Designing a minibinder for a MarR family regulator

The surface this binder covers is mostly helical, with uncharged side chains lying among arginines and lysines. It belongs to a DNA-binding MarR family transcriptional regulator from Actinomycetes.

Target sequence: MAPNVSTTENGMHAAVDQLSIDLIVASSKLVRASARLSETQVPPAVWRALAILDEYGEMRVGDFAVRDRCSQPTATAMFKRLEGHGLVERVTDPEDRRAVRIRLSEKGVRRLGELRDGVANALRDRMESLDGRERQSLRDGVAVVERLLSDVDE

Starting binder, 69 residues: HSERREWIEEQFREFKEAAEAAKKELNRLYEEAKDEGDEEAMEILEEAALALREFMEEVTEAYKDLFFP

Predicted complex (target, then binder):
């Protein structure tokens, strides 16, 4: 068996692990607090579905299921619900006429924009209470998170 | 306080295990309905799957409020 790792290496693993946990916890709190502060009446699953379709564009229901991390029947039910509210629409795949793709409708795009604007408005005073160094630290942190996750789900 | 916290944590773990088992069974029944062409059963199972997911999310959020505010 190889010698034990150095105290510095063990300390670095523990510090990295704690940072990962802290980031996840802080992110979860931010999302939850943002929804509460914006007083949104949209269930989180609907928000998440709209955001997925906005980010990745039109897709088949099966591809949506993968991105929403749910089963095929759950994805189908979610799509039917969103379609019934006019938030998504069906399009025929030009390369495979048997395939049906889903995408945000014009109403869906508008609704997602309203939800995002609500969060921004709700957070404005808190964000403006930060000094320039603090805001720059957040901007840098966002960039790092984006870089960290750049190859996930590509 | 620690016994109650440990008990709640165990109940949540058991809930997650039971919910995952129910999710798998709903998917199995859905695939059977699909193979049989039973569209009415498929629709019922689709609604049940979404309802289960929503319930799991609600319970998970309640658990987070208790332990990770």
């Amino acid at each position: 068996m190889a010698p034990n790792v150095s105290t510095t290496e063990n300390g670095m693993h523990a510090a990295v692990d704690q940072l990962s946990i802290d980031l996840i916890v802080a992110s979860s709190k931010l999302v939850r607090a943002s929804a509460r502060l914006s007083e949104t009446q949209v269930p989180p699953a609907v928000w998440r579905a709209l955001a997925i379709l906005d980010e990745y564009g039109e897709m088949r229901v099966g591809d949506f299921a993968v991105r929403d991390r749910c089963s095929q029947p759950t994805a189908t039910a979610m799509f039917k619900r969103l379609e019934g509210h006019g938030l998504v629409e069906r399009v025929t795949d030009p390369e495979d006429r048997r395939a049906v793709r889903i995408r945000l409708s014009e109403k869906g795009v508008r609704r997602l924009g309203e939800l995002r604007d609500g969060v921004a408005n709700a957070l404005r005073d808190r964000m403006e209470s930060l000094d320039g160094r603090e805001r720059q630290s957040l901007r840098d942190g966002v960039a790092v998170v984006e870089r960290l996750l750049s190859d996930v789900d590509e | 306080h620690s016994e109650r916290r440990e008990w709640i944590e165990e109940q949540f773990r058991e809930f997650k295990e039971a919910a995952e088992a129910a999710k798998k069974e709903l998917n199995r029944l859905y695939e059977e309905a699909k193979d049989e062409g039973d569209e009415e059963a498929m629709e019922i199972l689709e609604e049940a799957a979404l309802a289960l997911r929503e319930f799991m999310e609600e319970v998970t959020e309640a658990y987070k409020d208790l332990f990770f505010p």

All structures and outcomes here are computed predictions of the interface, not measurements. Each candidate makes substitutions in the binder and is compared with the best design so far, initially the starting one.

Problem: What do p.Glu47Trp, p.Leu50Arg and p.Glu61Asp do together?

Solution: They are predicted to weaken binding. Binder Leu50 originally rests against target Ala77, Met78 and Arg81, while binder Glu61 pairs with target Arg32. An arginine facing Arg81 might be repelled, but the candidate has no reliable pose to confirm this.

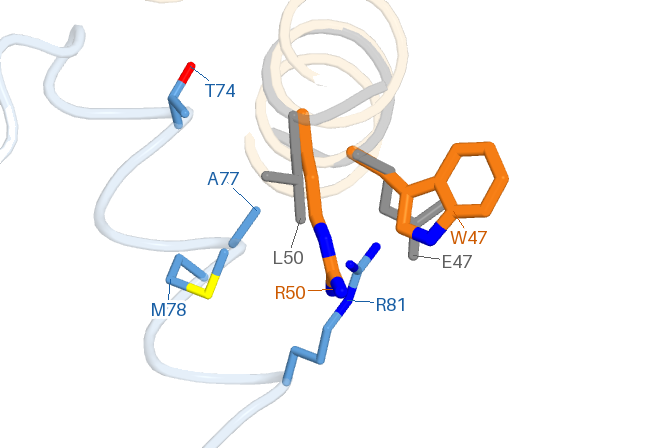
Substitutions p.Leu50Arg and p.Glu47Trp on the earlier pose, with old side chains gray, new ones orange, and target Ala77, Met78 and Arg81 blue. These views use one predicted model apiece and draw its polar contacts as dashes; only those that persist from model to model count as bonds in the text.

Problem: How do p.Tyr30Lys, p.Glu46Ile and p.Leu50Val fare?

Solution: This candidate is predicted to bind worse. Its placement is uncertain, but isoleucine cannot reproduce binder Glu46's salt bridge to target Lys80, and lysine lacks the ring that binder Tyr30 lays against target Pro73.

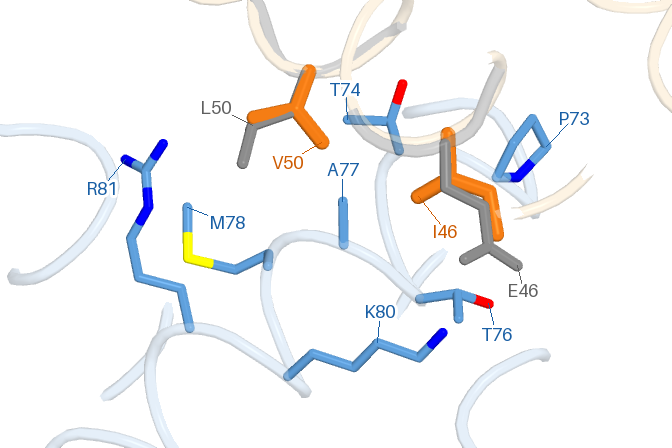
Substitutions p.Leu50Val and p.Glu46Ile on the earlier pose, near target Pro73, Ala77 and Lys80.

Problem: What about p.Tyr30Met with p.Glu57Asp?

Solution: Weaker binding is predicted. The substitutions alter the side chains meeting target Pro73 and Arg48, and without a dependable pose, neither can be singled out.

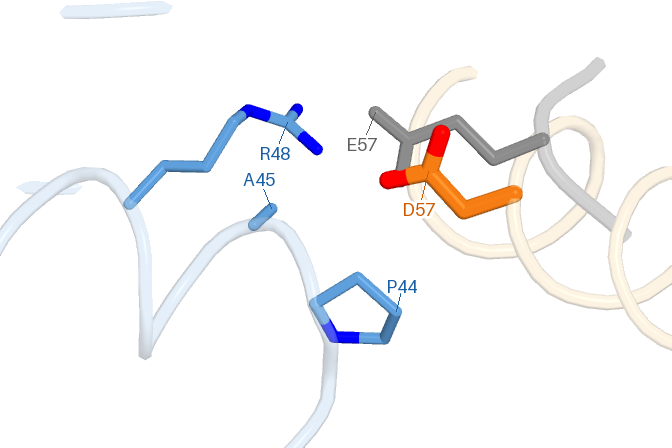
Substitution p.Glu57Asp beside target Pro44, Ala45 and Arg48.

Problem: What follows from p.Ala49His and p.Leu50Tyr?

Solution: The pair is predicted to weaken binding. Binder Ala49 sits against target Pro73 and Thr74, so larger side chains here and next door may crowd the interface, though their arrangement is unresolved.

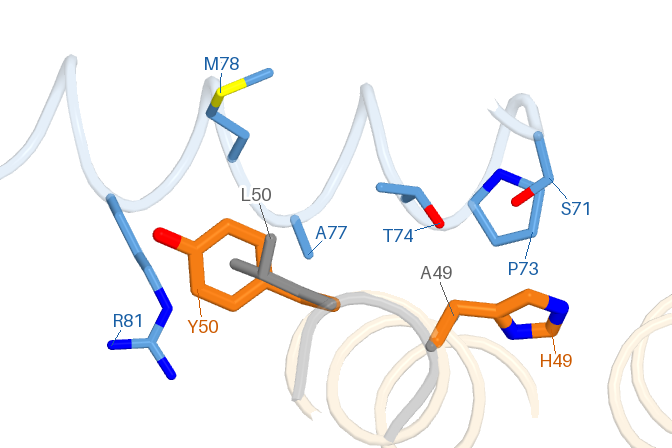
Substitutions p.Leu50Tyr and p.Ala49His with target Pro73, Thr74 and Met78.

Problem: How does the binder respond to p.Glu57Phe and p.Phe68Trp?

Solution: It is predicted to bind worse. No trustworthy pose emerges, but phenylalanine cannot keep binder Glu57's salt bridge to target Arg48. Binder Phe68, in the tail, only grazes target Lys29 beforehand.

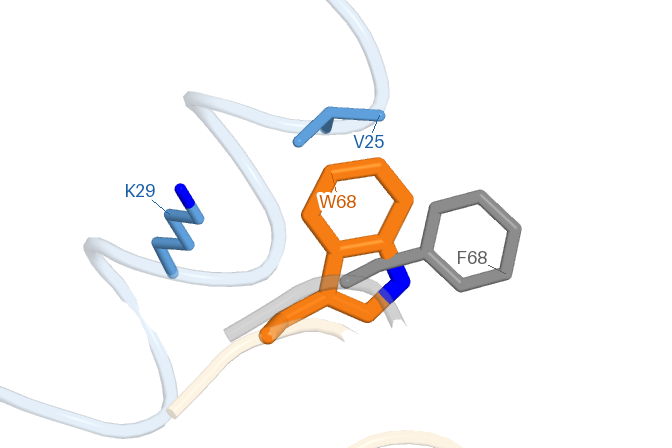
Substitution p.Phe68Trp near target Val25 and Lys29.

Problem: What happens with p.Tyr30Phe and p.Glu54Gln?

Solution: Predicted binding weakens. Glutamine removes the charge that pairs binder Glu54 with target Arg81, and the ring beside target Pro73 loses its hydroxyl. Either could matter, as the new contacts are uncertain.

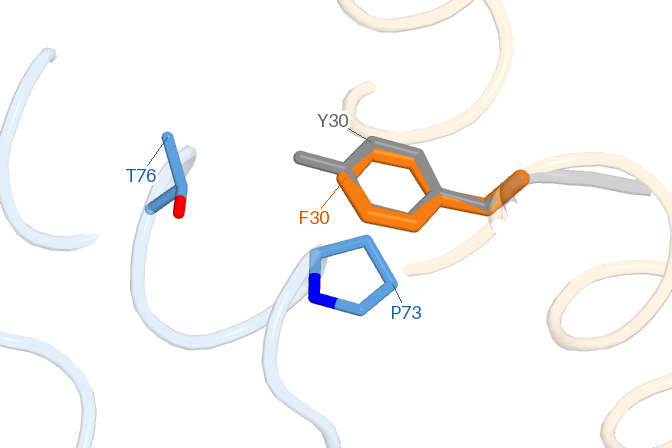
Substitution p.Tyr30Phe on the earlier pose, beside target Pro73 and Thr76.

Problem: Where do p.Arg53Lys and p.Pro69Asp lead?

Solution: They are predicted to weaken binding. Binder Arg53 forms a salt bridge with target Asp68 and hydrogen-bonds to its backbone, while binder Pro69's backbone bonds to target Lys29. Lysine may not match arginine's geometry, though this candidate cannot be placed reliably.

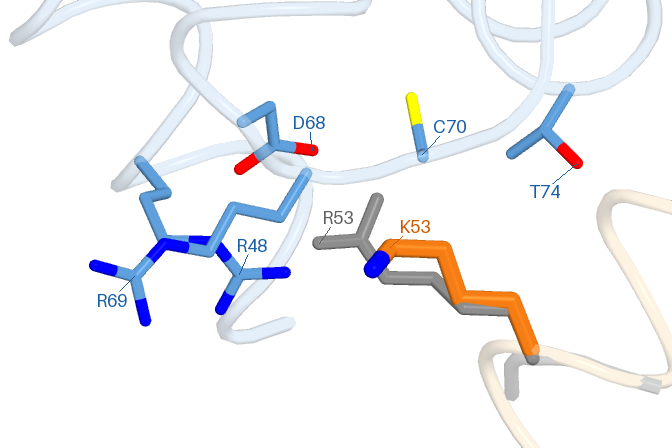
Substitution p.Arg53Lys among target Arg48, Asp68 and Thr74.

Problem: What is the effect of p.Trp7Arg with p.Tyr30Trp?

Solution: This candidate is predicted to bind better and becomes the best design so far. On the binder's first helix, Trp30 lies against target Gln72 as well as Pro73, plausibly because its ring system is broader. Binder position 7 makes no steady contact before or after, and binder Arg53 loses its hydrogen bond to the target backbone. Tryptophan's added reach is a possible explanation, but it is not tested alone.

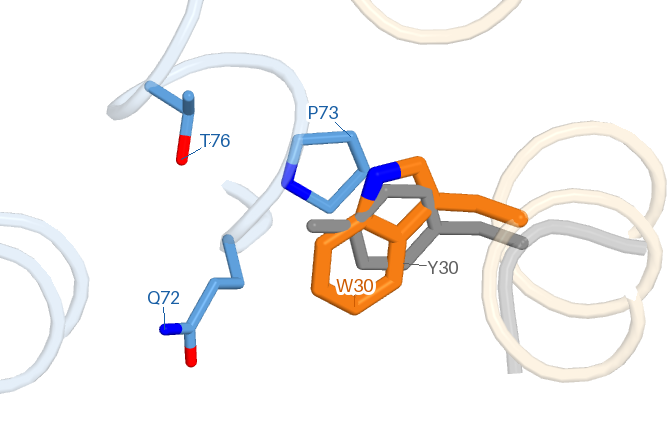
Substitution p.Tyr30Trp with target Gln72, Pro73 and Thr76.

Problem: How do p.Glu46Tyr and p.Arg53Lys affect this design?

Solution: They are predicted to weaken binding greatly. Both replace salt-bridging residues, the partners of target Lys80 and Asp68. Disturbing those pairs may be costly, although no credible pose shows it.

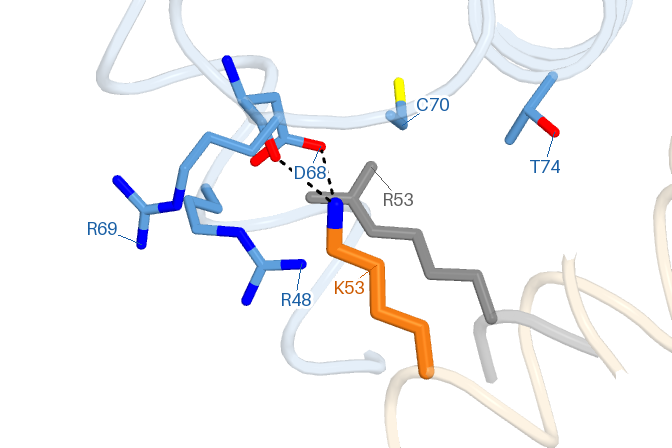
Substitution p.Arg53Lys near target Arg48, Asp68 and Cys70.

Problem: What comes of p.Glu46Lys, p.Glu47Ala and p.Leu50Ile?

Solution: Far worse binding is predicted. The pose is unsettled, but lysine would put a positive charge beside target Lys80, and isoleucine, branching nearer the backbone, may fit target Ala77 and Met78 less well than leucine.

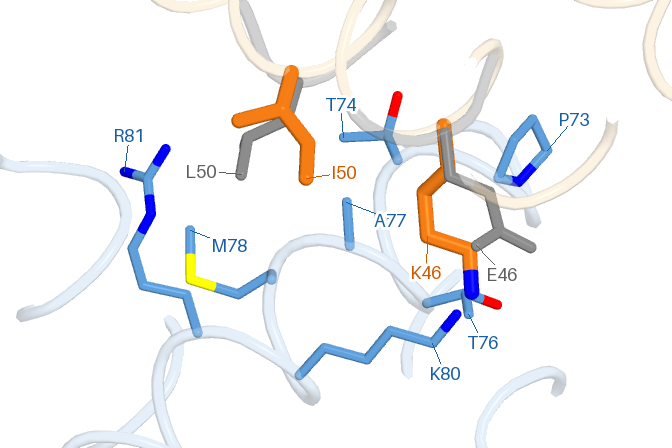
Substitutions p.Glu46Lys and p.Leu50Ile on the earlier pose, with target Ala77, Met78 and Lys80.

Problem: What about p.Arg53Tyr, p.Glu57Asp and p.Lys64Leu?

Solution: Together they are predicted to strengthen binding, and all are carried forward. Binder Arg53 pairs with target Asp68 but sits near the like charge of target Arg48. Its neutral replacement, tyrosine, hydrogen-bonds to both and nestles against target Ala45, Cys70 and Thr74, probably relieving repulsion.

Binder Asp57 keeps the salt bridge to target Arg48, binder Leu64 leans on target Arg32, and binder Ala49 gains a backbone hydrogen bond to target Thr74. Since p.Glu57Asp also appears in an earlier losing candidate, its own contribution is unclear.

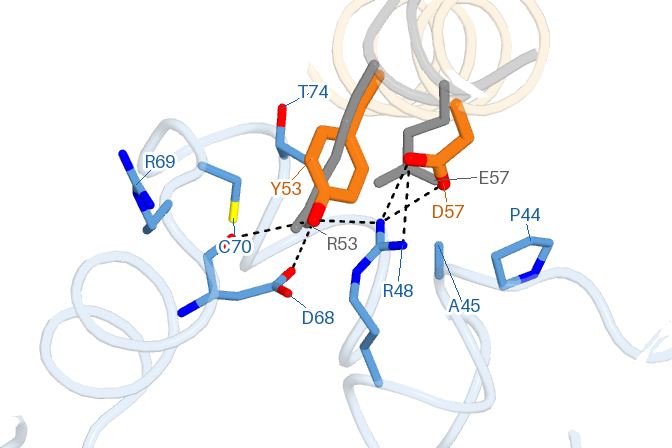
Substitutions p.Arg53Tyr and p.Glu57Asp among target Ala45, Arg48, Asp68 and Cys70.

Problem: How do p.Glu9Arg and p.Asn27Ala fare?

Solution: The candidate is predicted to bind better, so both stay. Binder Asn27 only brushes target Ser71, Gln72 and Pro73, whereas alanine settles against Pro73. A small, helix-friendly, nonpolar side chain may suit that ring. Binder position 9 has no steady contact in either form, though an indirect effect remains possible.

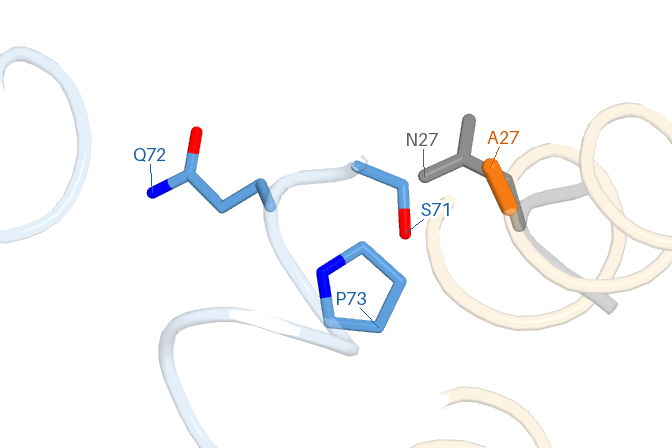
Substitution p.Asn27Ala beside target Ser71, Gln72 and Pro73.

Problem: What do p.Lys23Asp and p.Ala49His bring?

Solution: Predicted binding falls sharply. Binder His49 gains a hydrogen bond to target Ser71 but loses the backbone bond to target Thr74, and binder Ala27 comes off target Pro73. Binder position 23 stays marginal. Histidine's bulk may disturb a close fit.

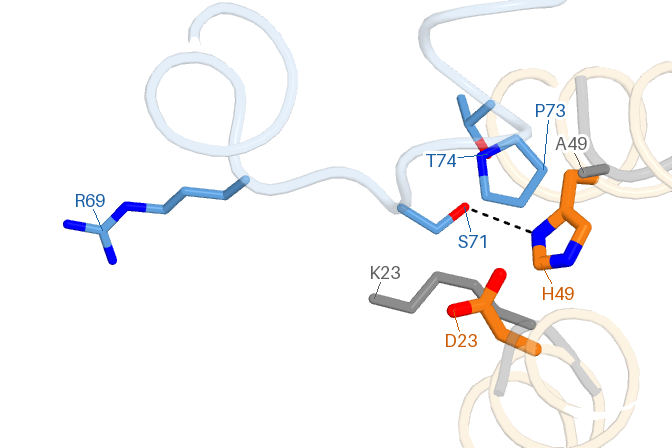
Substitutions p.Ala49His and p.Lys23Asp with target Arg69, Ser71, Pro73 and Thr74.

Problem: What happens with p.Ala49Val and p.Phe68Ala?

Solution: They are predicted to weaken binding. Binder Val49 still meets target Pro73 and Thr74, but without the backbone hydrogen bond. Binder Phe68 by now rests on target Val25, which alanine hardly reaches. Either loss could contribute.

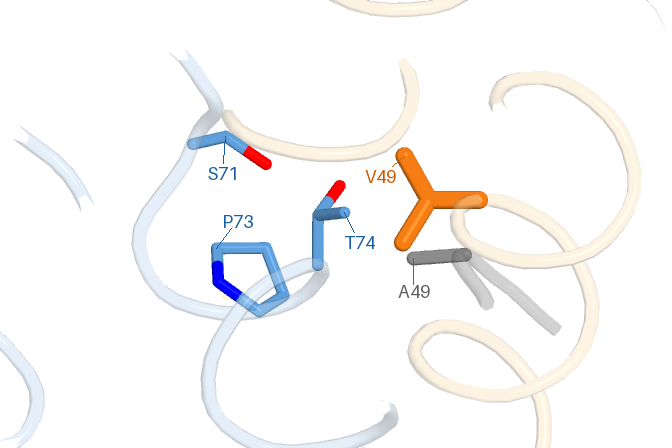
Substitution p.Ala49Val near target Ser71, Pro73 and Thr74.

Problem: Where do p.Trp30Phe and p.Glu46Thr lead?

Solution: This candidate is predicted to bind far worse. Its position is uncertain, but both smaller side chains may cover less around target Pro73, and threonine cannot form a salt bridge with target Lys80.

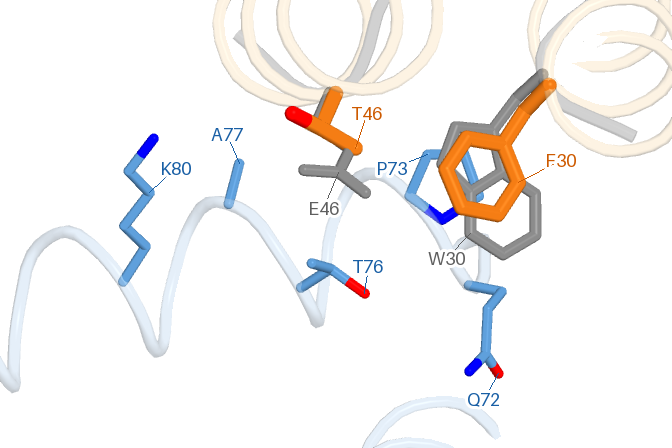
Substitutions p.Glu46Thr and p.Trp30Phe with target Gln72, Pro73 and Lys80.

Problem: What is the effect of p.Glu46Met with p.Phe68Tyr?

Solution: Binding is predicted to weaken. Binder Met46 lies against target Pro73, Thr76, Ala77 and Lys80, and binder Tyr68 stays on target Val25. Binder Glu43 takes over the salt bridge to Lys80, perhaps an incomplete replacement for the original.

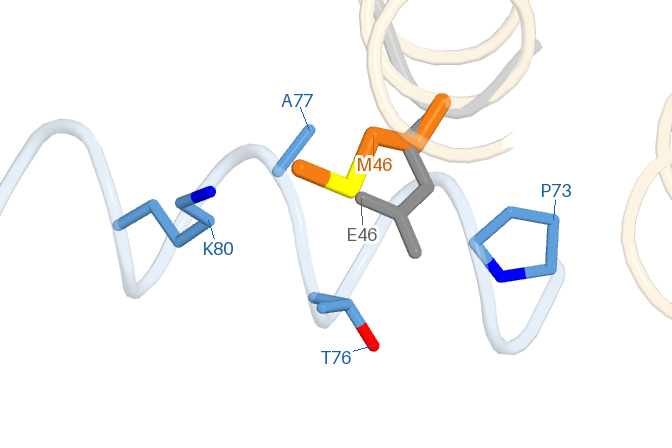
Substitution p.Glu46Met beside target Pro73, Thr76, Ala77 and Lys80.

Problem: How does the binder respond to p.Trp30His and p.Glu54Asp?

Solution: It is predicted to bind much worse. Binder His30 touches target Pro73 but loses Gln72, while binder Asp54 still pairs with target Arg81. Binder Glu46 and Glu61 also lose their packing against target Ala77 and Arg32 respectively, suggesting a wider shift.

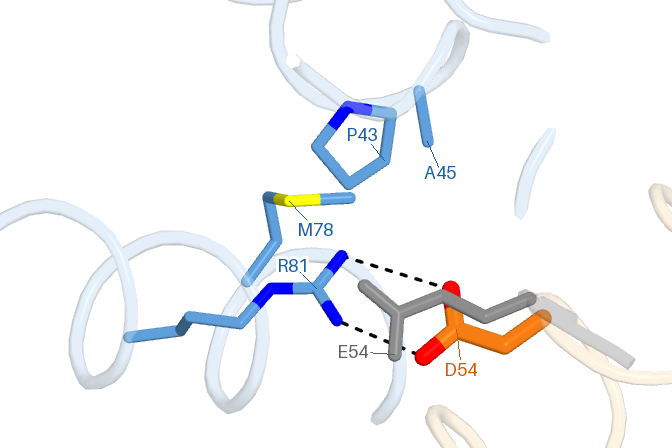
Substitution p.Glu54Asp near target Pro43, Met78 and Arg81.

Problem: What follows from p.Glu46Asn and p.Tyr53Glu?

Solution: A large loss of binding is predicted. No reliable pose is available, but asparagine lacks the charge for target Lys80, and glutamate replaces a well-packed ring with a charge that target Asp68 may repel.

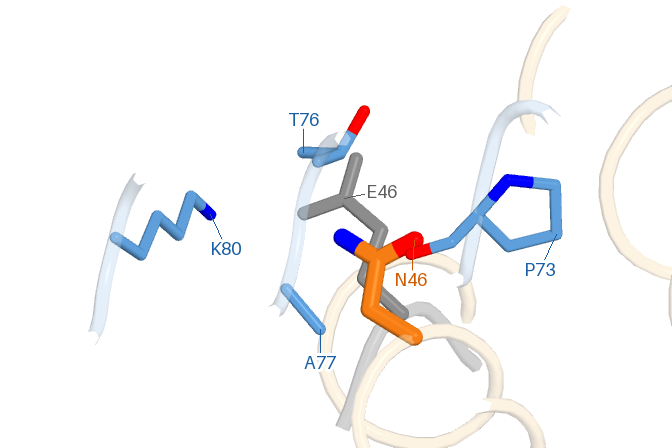
Substitution p.Glu46Asn with target Pro73, Thr76, Ala77 and Lys80.

The best design overall carries p.Trp7Arg, p.Glu9Arg, p.Asn27Ala, p.Tyr30Trp, p.Arg53Tyr, p.Glu57Asp and p.Lys64Leu. It is predicted to bind far better than the start, with moderate confidence in the modelled interface.

Final sequence: HSERRERIREQFREFKEAAEAAKKELARLWEEAKDEGDEEAMEILEEAALALYEFMDEVTEAYLDLFFP

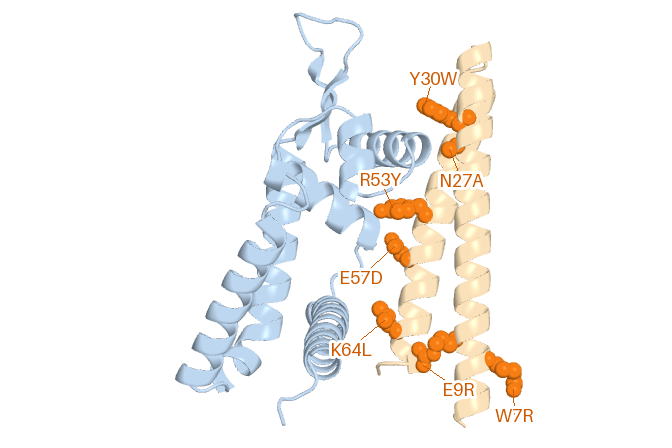
The whole final complex, with the target pale blue, the binder pale orange and side chains that differ from the start as orange spheres.

What does this target want? Because substitutions always come in groups, preferences at single positions are inferences. Around target Pro73, the predictions favor a broad tryptophan at binder position 30 and small alanines at 27 and 49. They also favor leucine at binder position 50, against target Ala77 and Met78, and tyrosine at binder position 53, hydrogen-bonding to the oppositely charged target Arg48 and Asp68.

Acidic side chains at binder positions 46, 54, 57 and 65 answer target Lys80, Arg81, Arg48 and Arg32 respectively, while binder Phe68 covers target Val25. In the binder, the predictions favor avoiding added bulk at 49, smaller rings at 30, a charge at 53, and replacement of Glu46 or Leu50.